Nanobody substitutions against Protein hir1

Target, Protein hir1 from Mirini: MKALTVLLCLAGAVATVNTSSLSSVMASPTESEDPELTEQWSQHKDAIMLRLEENDADLKRQYQEQLEKVKSSSGIEKESAQKKADALKLEIQKSELVISRLKNV

Starting nanobody, numbered sequentially rather than by an antibody scheme: QVQLVESGGGMVQPGGSLRLSCAASGFTFSDYDMSWVRRAPGKGPEWVSYIFSETDFTLYADSVKGRFTISRDNAKNTLYLQMNSLKPEDTALYYCARMILTSKGAFYWGQGTQVTVSS

Predicted structure:
Amino acid sequence: MKALTVLLCLAGAVATVNTSSLSSVMASPTESEDPELTEQWSQHKDAIMLRLEENDADLKRQYQEQLEKVKSSSGIEKESAQKKADALKLEIQKSELVISRLKNV
Amino acid sequence: QVQLVESGGGMVQPGGSLRLSCAASGFTFSDYDMSWVRRAPGKGPEWVSYIFSETDFTLYADSVKGRFTISRDNAKNTLYLQMNSLKPEDTALYYCARMILTSKGAFYWGQGTQVTVSS
């Protein structure tokens, strides 16, 4: 809508453009200053979700490994494995909160 | 109006370190997921790292995992990227980006800060 200057190059539907709004937007990069990144939004969003799900699965794999070490260890080794398992469980909870939020958008 | 200003880039030898900063204004910084994106010479954009607003959960590209650390200081409205063990392939223009993954997505980003890793 505020793109009359751009439309002078492309010829199209015309909307009145407030020059001070254009100056404000161009003072620093905003939502359209890198058209390649903007154009890739859908792919970028999907790549983030895929990466989040991969990270979540890896955390769960590591958690199961530590649970096996708890079963097969004693003393200081068992305590160390249990502490690692507890930390991984917390990271999994954080990971799943983020995944859940992004699936609902 | 949203403003993101990156700084801290420069020239560094392989194995060196840099810390990038991104000063944010014009929005409630703590409410937004943030990321670093880089563009190497002759290549398209590559995401580097994300930090999510809920729990400061972080995510890294495999190529930087273990070497780079994203962080934020909500009191200073500033995003950081600590880059250690830098390699020539890390040479790129680094952008700070505000992500709107929960509101149908726009990225807002700055002009970038140049990082050059070379002997």

All structures and binding effects described here were computed, and none was measured.

The first candidate carried T55I/M99E/I100K and came out far ahead of the starting design in the prediction. In CDR2, T55 had rested against target K94, whereas the more hydrophobic I55 also reached L97 and V98 on the same helix. In CDR3, M99 had lacked a steady partner, while E99 hydrogen-bonded to target H44; neither residue at position 100 made a lasting contact. The pose shifted, and binder D33 lost its salt bridge to target R101. No substitution could be credited individually, and all three passed into the current lead.

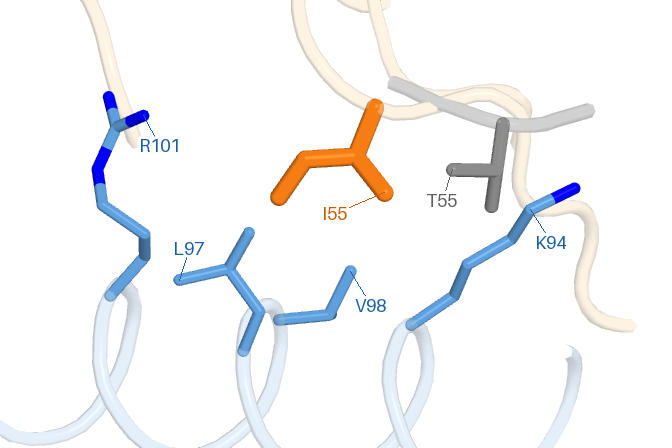
T55I beside target K94, L97, V98 and R101, with the old side chain in gray, the new in orange and target residues in blue. Here and below, any dashes link polar atoms that lie close in one sampled model; only those that persist from model to model count as bonds in the text.

E54D/F57A/T102S ranked worse than the current lead. D54 preserved the salt bridge to target R101, but A57 gave up the phenylalanine's packing against target L52, E91, K94, S95 and V98 for only glancing contacts. In CDR3, S102 lost the threonine's contact with target L102. Removing the aromatic ring was a plausible cause, though this combination could not establish it.

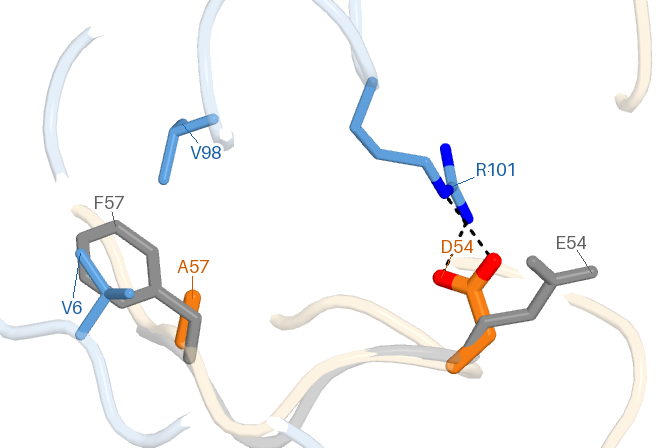
F57A and E54D with target V6, V98 and R101, the old binder superimposed on the new pose.

F52W, in CDR2, was predicted to bind better. The phenylalanine had lain against target V98 and L102; in a shifted pose, the tryptophan touched target V98 and L52, and framework K65 gained a salt bridge to target D58. The larger ring may have helped by spanning two helical segments of the target. This candidate became the current lead.

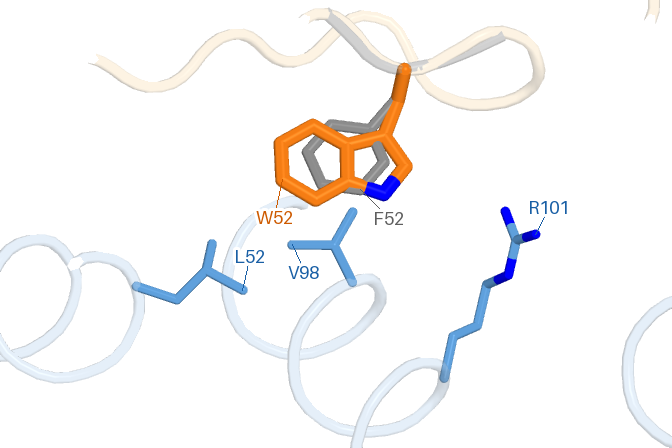
F52W with target L52, V98 and R101, the old binder superimposed on the new pose.

E99M restored the starting residue in CDR3, and its predicted effect was positive. The glutamate's hydrogen bond to target H44 gave way to methionine packing against W41, H44 and I48. As the pose adjusted, binder K100 formed a backbone hydrogen bond to target W41, and binder K104 settled against that same residue. A flexible, nonpolar side chain apparently suited this patch, suggesting that the first candidate had advanced despite its glutamate. M99 was retained.

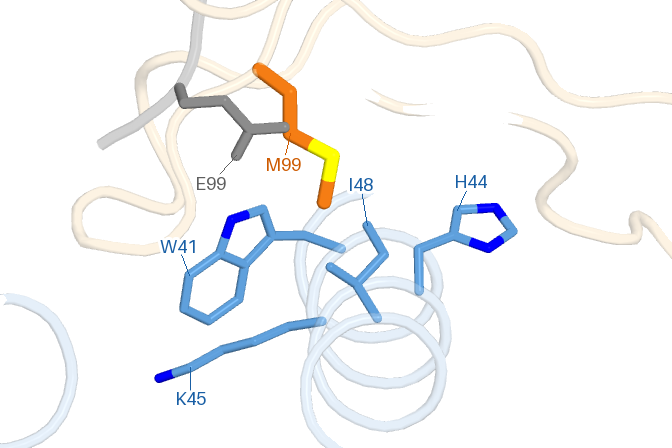
E99M among target W41, H44, K45 and I48.

I55T/F57L/F107Y came out far behind in the prediction. T55 kept target K94 but lost the isoleucine's contacts with L97, V98 and R101, while L57 held only V98 of the surface that F57 had covered. In CDR3, position 107 moved from target Q40, W41 and H44 to E33, T38 and W41 as the pose shifted. Thinner CDR2 packing offered a likely explanation, although the effects were not separated. None of the substitutions was kept.

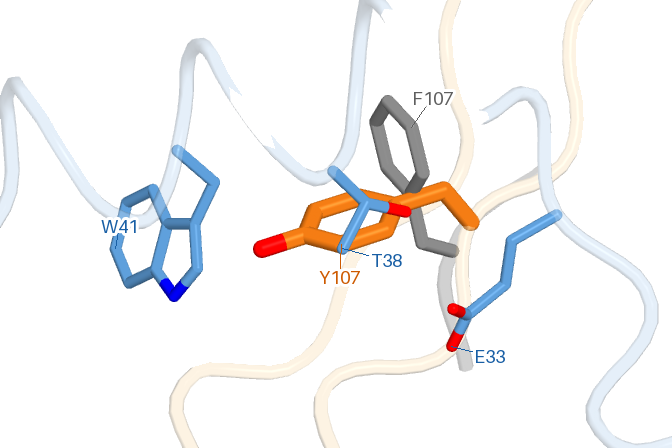
F107Y with target E33, T38 and W41, the old binder superimposed on the new pose.

Y50F was expected to reduce affinity. Both rings at this CDR2 position lay against target I48, so the direct contacts did not explain the value of the hydroxyl. The cost may have been indirect, since the pose moved, separating binder I55 from target V98 and R101, and binder F57 from target E91. The current lead kept Y50.

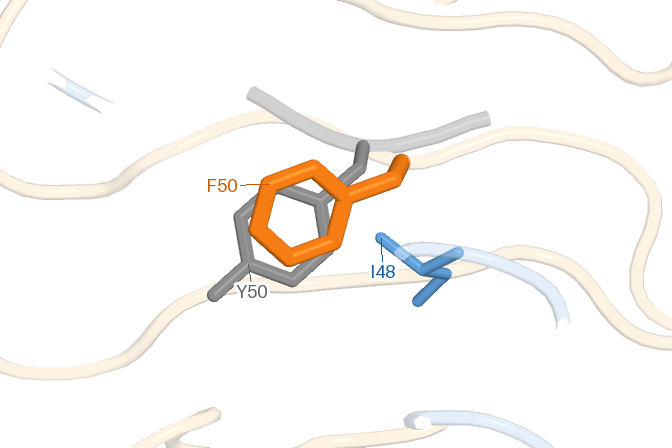
Y50F next to target I48.

The candidate with I55G/T102S/S103E ranked far worse and was set aside. Glycine replaced none of the isoleucine's packing along target K94, L97, V98 and R101, and may also have loosened CDR2. S102 only grazed target V105, where T102 had packed, and E103 remained as peripheral as the serine. Binder E54 also lost its salt bridge to target R101. The result fitted a need for hydrophobic bulk at position 55 without isolating it.

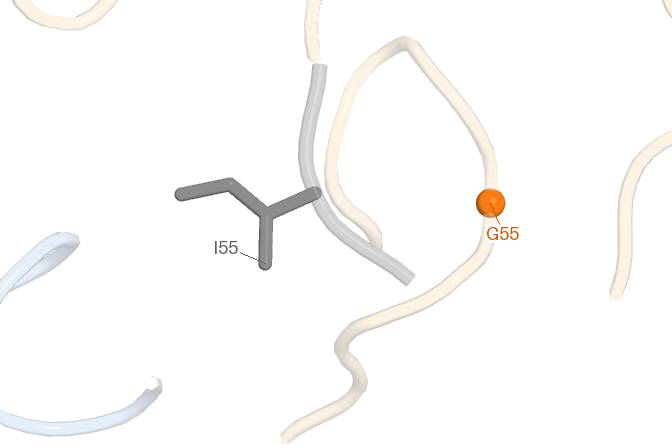
I55G, the old binder superimposed on the new pose, with no target residue near enough to draw.

S103A left the prediction essentially unchanged. Serine and alanine at this CDR3 position each made only a faint contact with target W41, so the hydroxyl seemed to contribute little in this setting. The current lead stayed as it was.

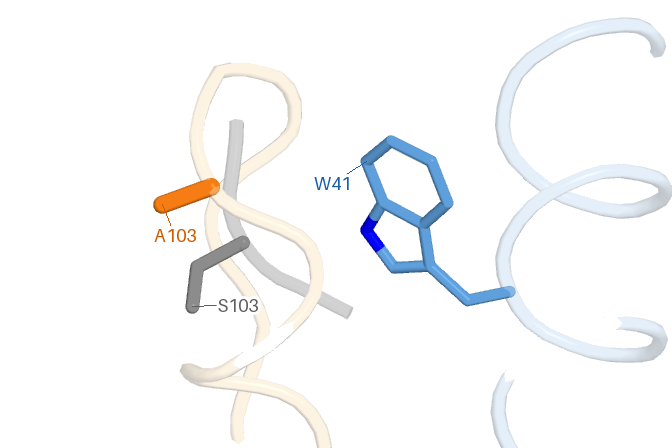
S103A near target W41.

For D56G/M99E/S103R, the predicted effect was strongly negative. In CDR2, D56 had held target K94 through a salt bridge and a backbone hydrogen bond, and both disappeared with glycine. E99 hydrogen-bonded to target H44 but surrendered the methionine's contacts with W41 and I48, while R103 merely brushed target V105. Glutamate at 99 had already ranked below methionine, and releasing target K94 may have added to that cost. The candidate was dropped.

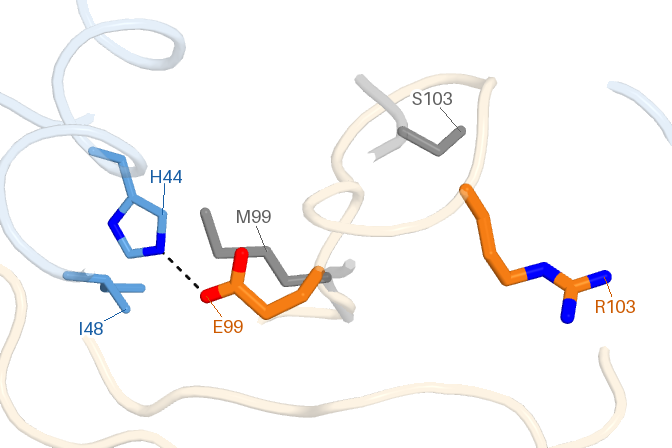
M99E and S103R with target H44 and I48, the old binder superimposed on the new pose.

F57R was predicted to bind far worse. The phenylalanine had covered target E91, K94, S95 and V98, but the arginine variant could not be placed reliably, leaving its contacts uncertain. Losing a flat, nonpolar ring and bringing a positive charge near target K94 were both possible reasons. F57 remained in the current lead.

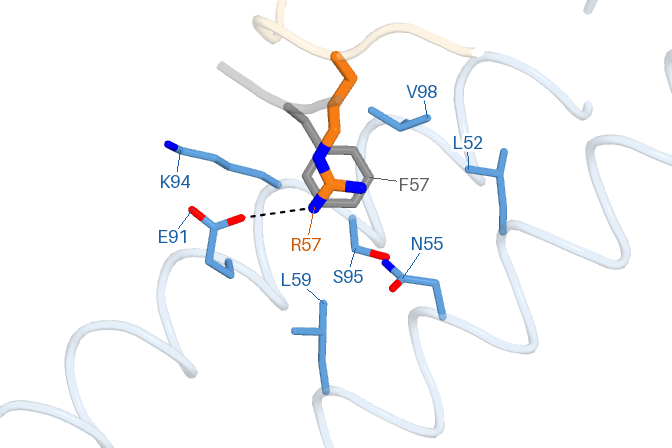
F57R with target L52, N55, L59, E91, K94, S95 and V98.

K104P, in CDR3, came out ahead in the prediction. Proline lay against target W41, as lysine had, and the new contacts appeared elsewhere: framework V2 met target T30, and Y32 in CDR1 packed against and hydrogen-bonded to target E31. Because proline restricts the backbone, it may have held CDR3 in a shape that accommodated this target loop. The substitution joined the current lead.

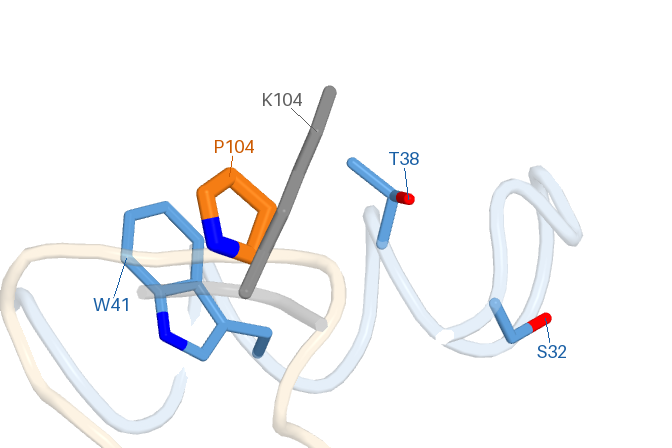
K104P beside target S32, T38 and W41.

F107Y on its own ranked about level with the current lead. Tyrosine preserved the ring's packing against target L37, Q40 and W41 and made a hydrogen bond to H44. Framework P45 gained contacts with target Q40 and H44, while binder V2 and Y32 lost theirs with target T30 and E31, so gains and losses may have offset each other. This tolerance pointed toward the CDR2 changes as the trouble in I55T/F57L/F107Y. F107 was kept.

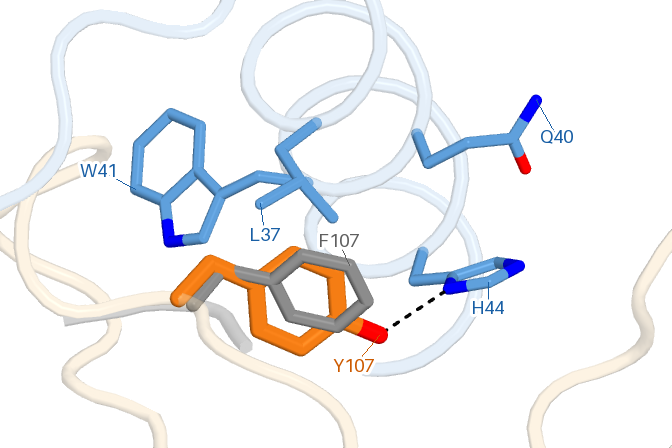
F107Y among target L37, Q40, W41 and H44.

L59W was expected to reduce affinity greatly. The CDR2 leucine had fitted against target R51, L52 and N55, whereas tryptophan lay against H44 and I48, with the nanobody in a different pose. The bulky indole probably could not fit the leucine's site without rearranging the interface, and it was not carried forward.

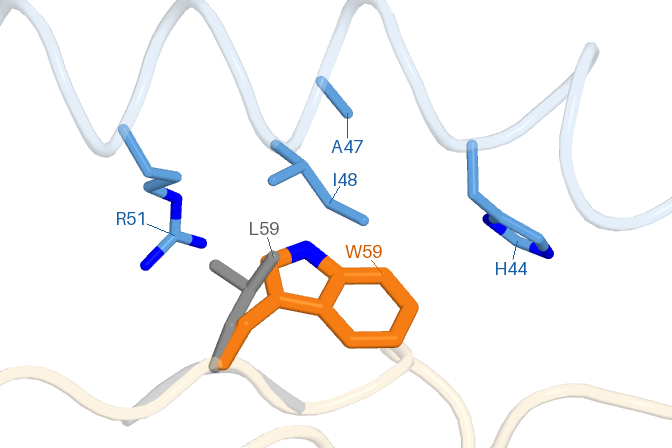
L59W with target H44, A47, I48 and R51, the old binder superimposed on the new pose.

With L101D, the candidate fell far behind in the prediction. This CDR3 leucine had nestled among target K45, I48 and L102, but aspartate only skimmed target V105 in a shifted pose. A short, charged side chain is costly to bury against hydrophobic residues, which probably explained the result, and no salt bridge to target K45 appeared in compensation. Binder L101 stayed.

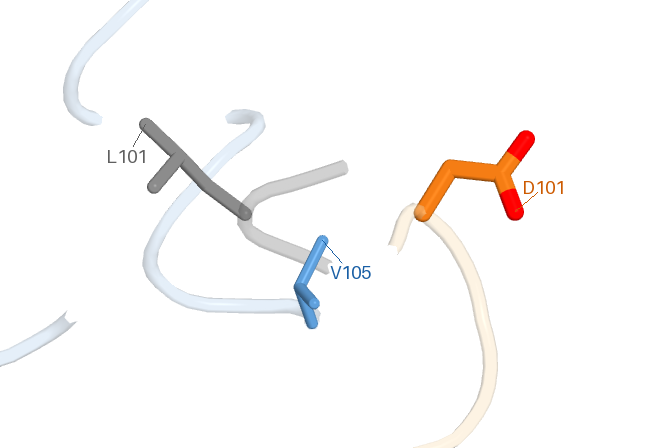
L101D with target V105, the old binder superimposed on the new pose.

F57S ranked far worse. In the current lead the ring rested on target K94 and S95, while serine found no stable partner. The loss spread through CDR2, as binder E54 gave up its salt bridge to target R101 and binder I55 parted from target K94 and L97. The phenylalanine therefore seemed to support its neighbors as well as make its own contacts, and it was retained.

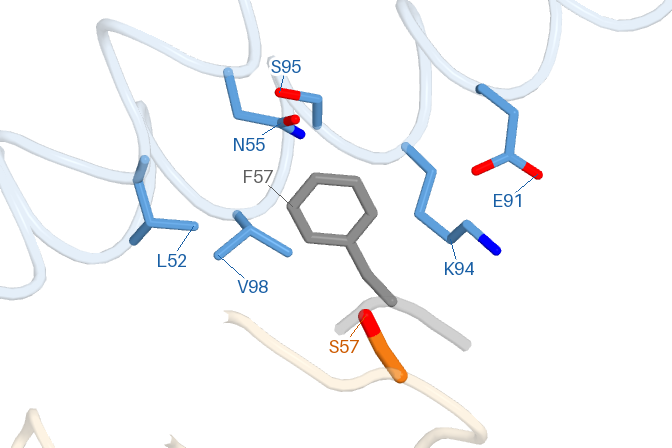
F57S with target L52, N55, E91, K94, S95 and V98.

The predicted effect of W52L was negative. Leucine still touched target V98 but no longer reached target L52, and binder I55 lost its own contact with V98. Since phenylalanine had also ranked below tryptophan here, hydrophobicity alone appeared insufficient, and the reach of the larger ring probably mattered. The current lead kept W52.

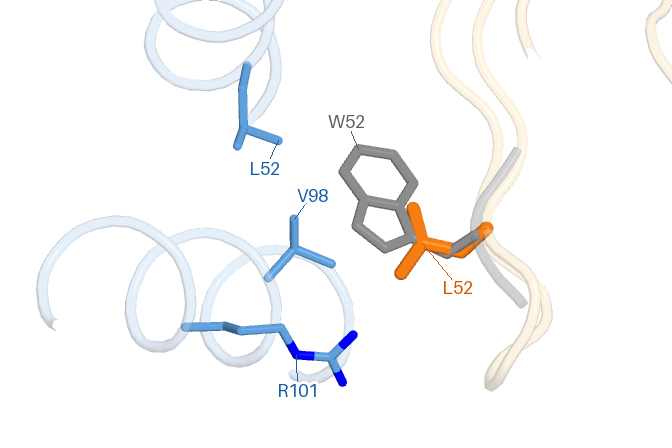
W52L beside target L52, V98 and R101.

T102Q was predicted to bind about as well as the current lead. Threonine had made only light contacts with target W41, L102 and V105, and the longer glutamine packed against target L102. That closer contact brought no evident advantage, as might be expected at the edge of an interface, and the substitution was not adopted.

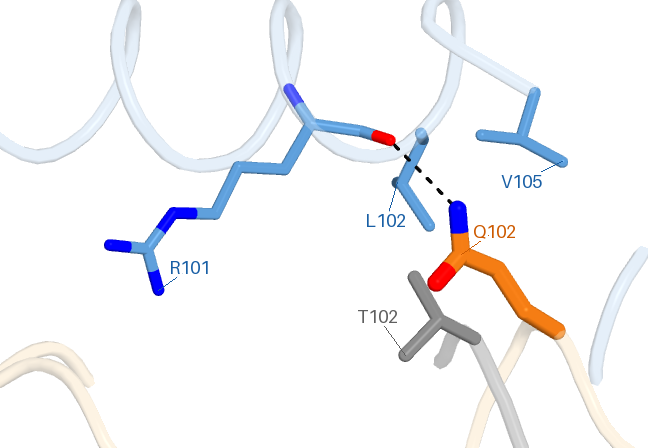
T102Q near target R101, L102 and V105.

L59Y came out far behind in the prediction. Tyrosine kept target R51 but left L52 and N55 for H44 and I48, hydrogen-bonding to H44. The pose shifted, and binder V2 and Y32 disengaged from the target loop. Both aromatic replacements had now moved toward the same target residues, suggesting that the original site favored a compact aliphatic side chain and that a new hydrogen bond could not make up for the fit. Binder L59 was kept.

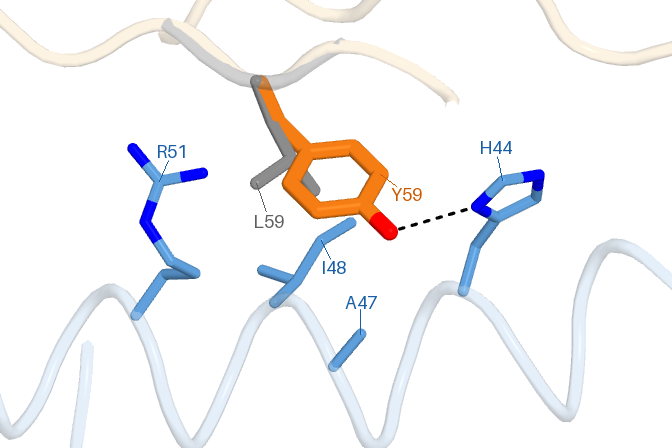
L59Y with target H44, A47, I48 and R51, the old binder superimposed on the new pose.

P104M ranked worse. Methionine maintained the contact with target W41 and added T38, but binder V2 and Y32 lost their hold on target T30 and E31. F107Y had shed those loop contacts without a net penalty, so they were unlikely to be the whole explanation. With flexible lysine and methionine both ranking below proline, backbone restraint remained the plausible benefit, and P104 stayed.

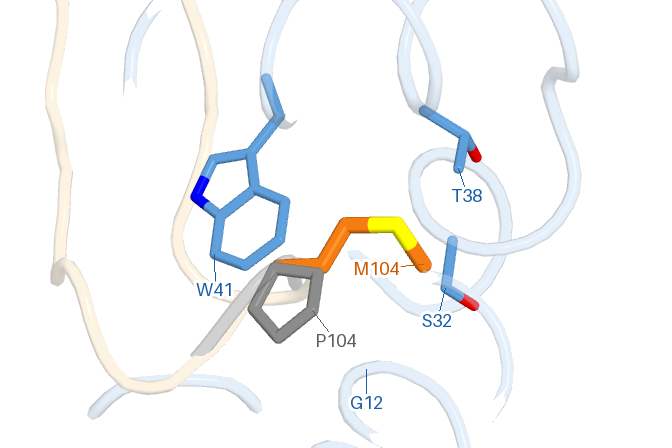
P104M with target G12, S32, T38 and W41.

The best design overall carried F52W/T55I/I100K/K104P. It was predicted to bind far better than the starting nanobody, and its interface was modelled with confidence.

Final sequence: QVQLVESGGGMVQPGGSLRLSCAASGFTFSDYDMSWVRRAPGKGPEWVSYIWSEIDFTLYADSVKGRFTISRDNAKNTLYLQMNSLKPEDTALYYCARMKLTSPGAFYWGQGTQVTVSS

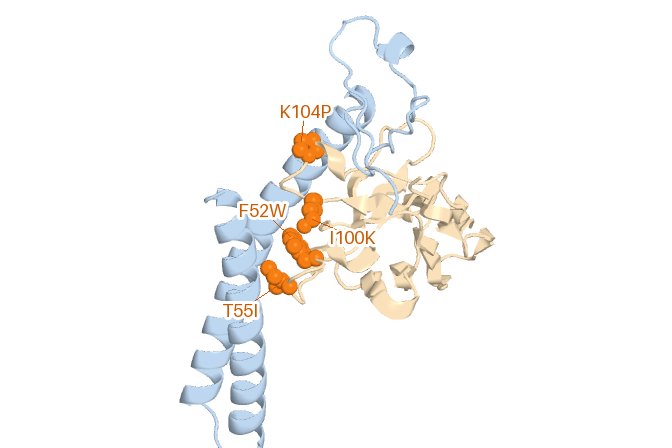
The whole final complex, with the target in pale blue, the binder in pale orange and side chains that differ from the start as orange spheres.

Against this target, the predictions favored hydrophobic packing across two helical segments. In CDR2, that meant a large aromatic W52 spanning target L52 and V98, an aromatic F57 against target K94 and S95, a compact L59 against target R51, L52 and N55, and tyrosine at 50 beside target I48. Isoleucine at 55 covered target L97 and V98, flanked by acidic E54 and D56 paired with target R101 and K94, although these three binder positions were changed only in combinations. In CDR3, the predictions favored nonpolar M99 and L101 around target I48 and a rigid P104 against target W41. Either phenylalanine or tyrosine served at 107, positions 102 and 103 tolerated the single substitutions tried, and the contribution of binder K100 was never isolated.

The predictions disfavored small or charged residues at binder position 57, a smaller side chain at 52, removal of the hydroxyl at 50, aromatic bulk at 59, acids at 99 or 101, and long, flexible side chains at 104. They generally preferred well-fitted nonpolar packing to a hydrogen bond gained at its expense.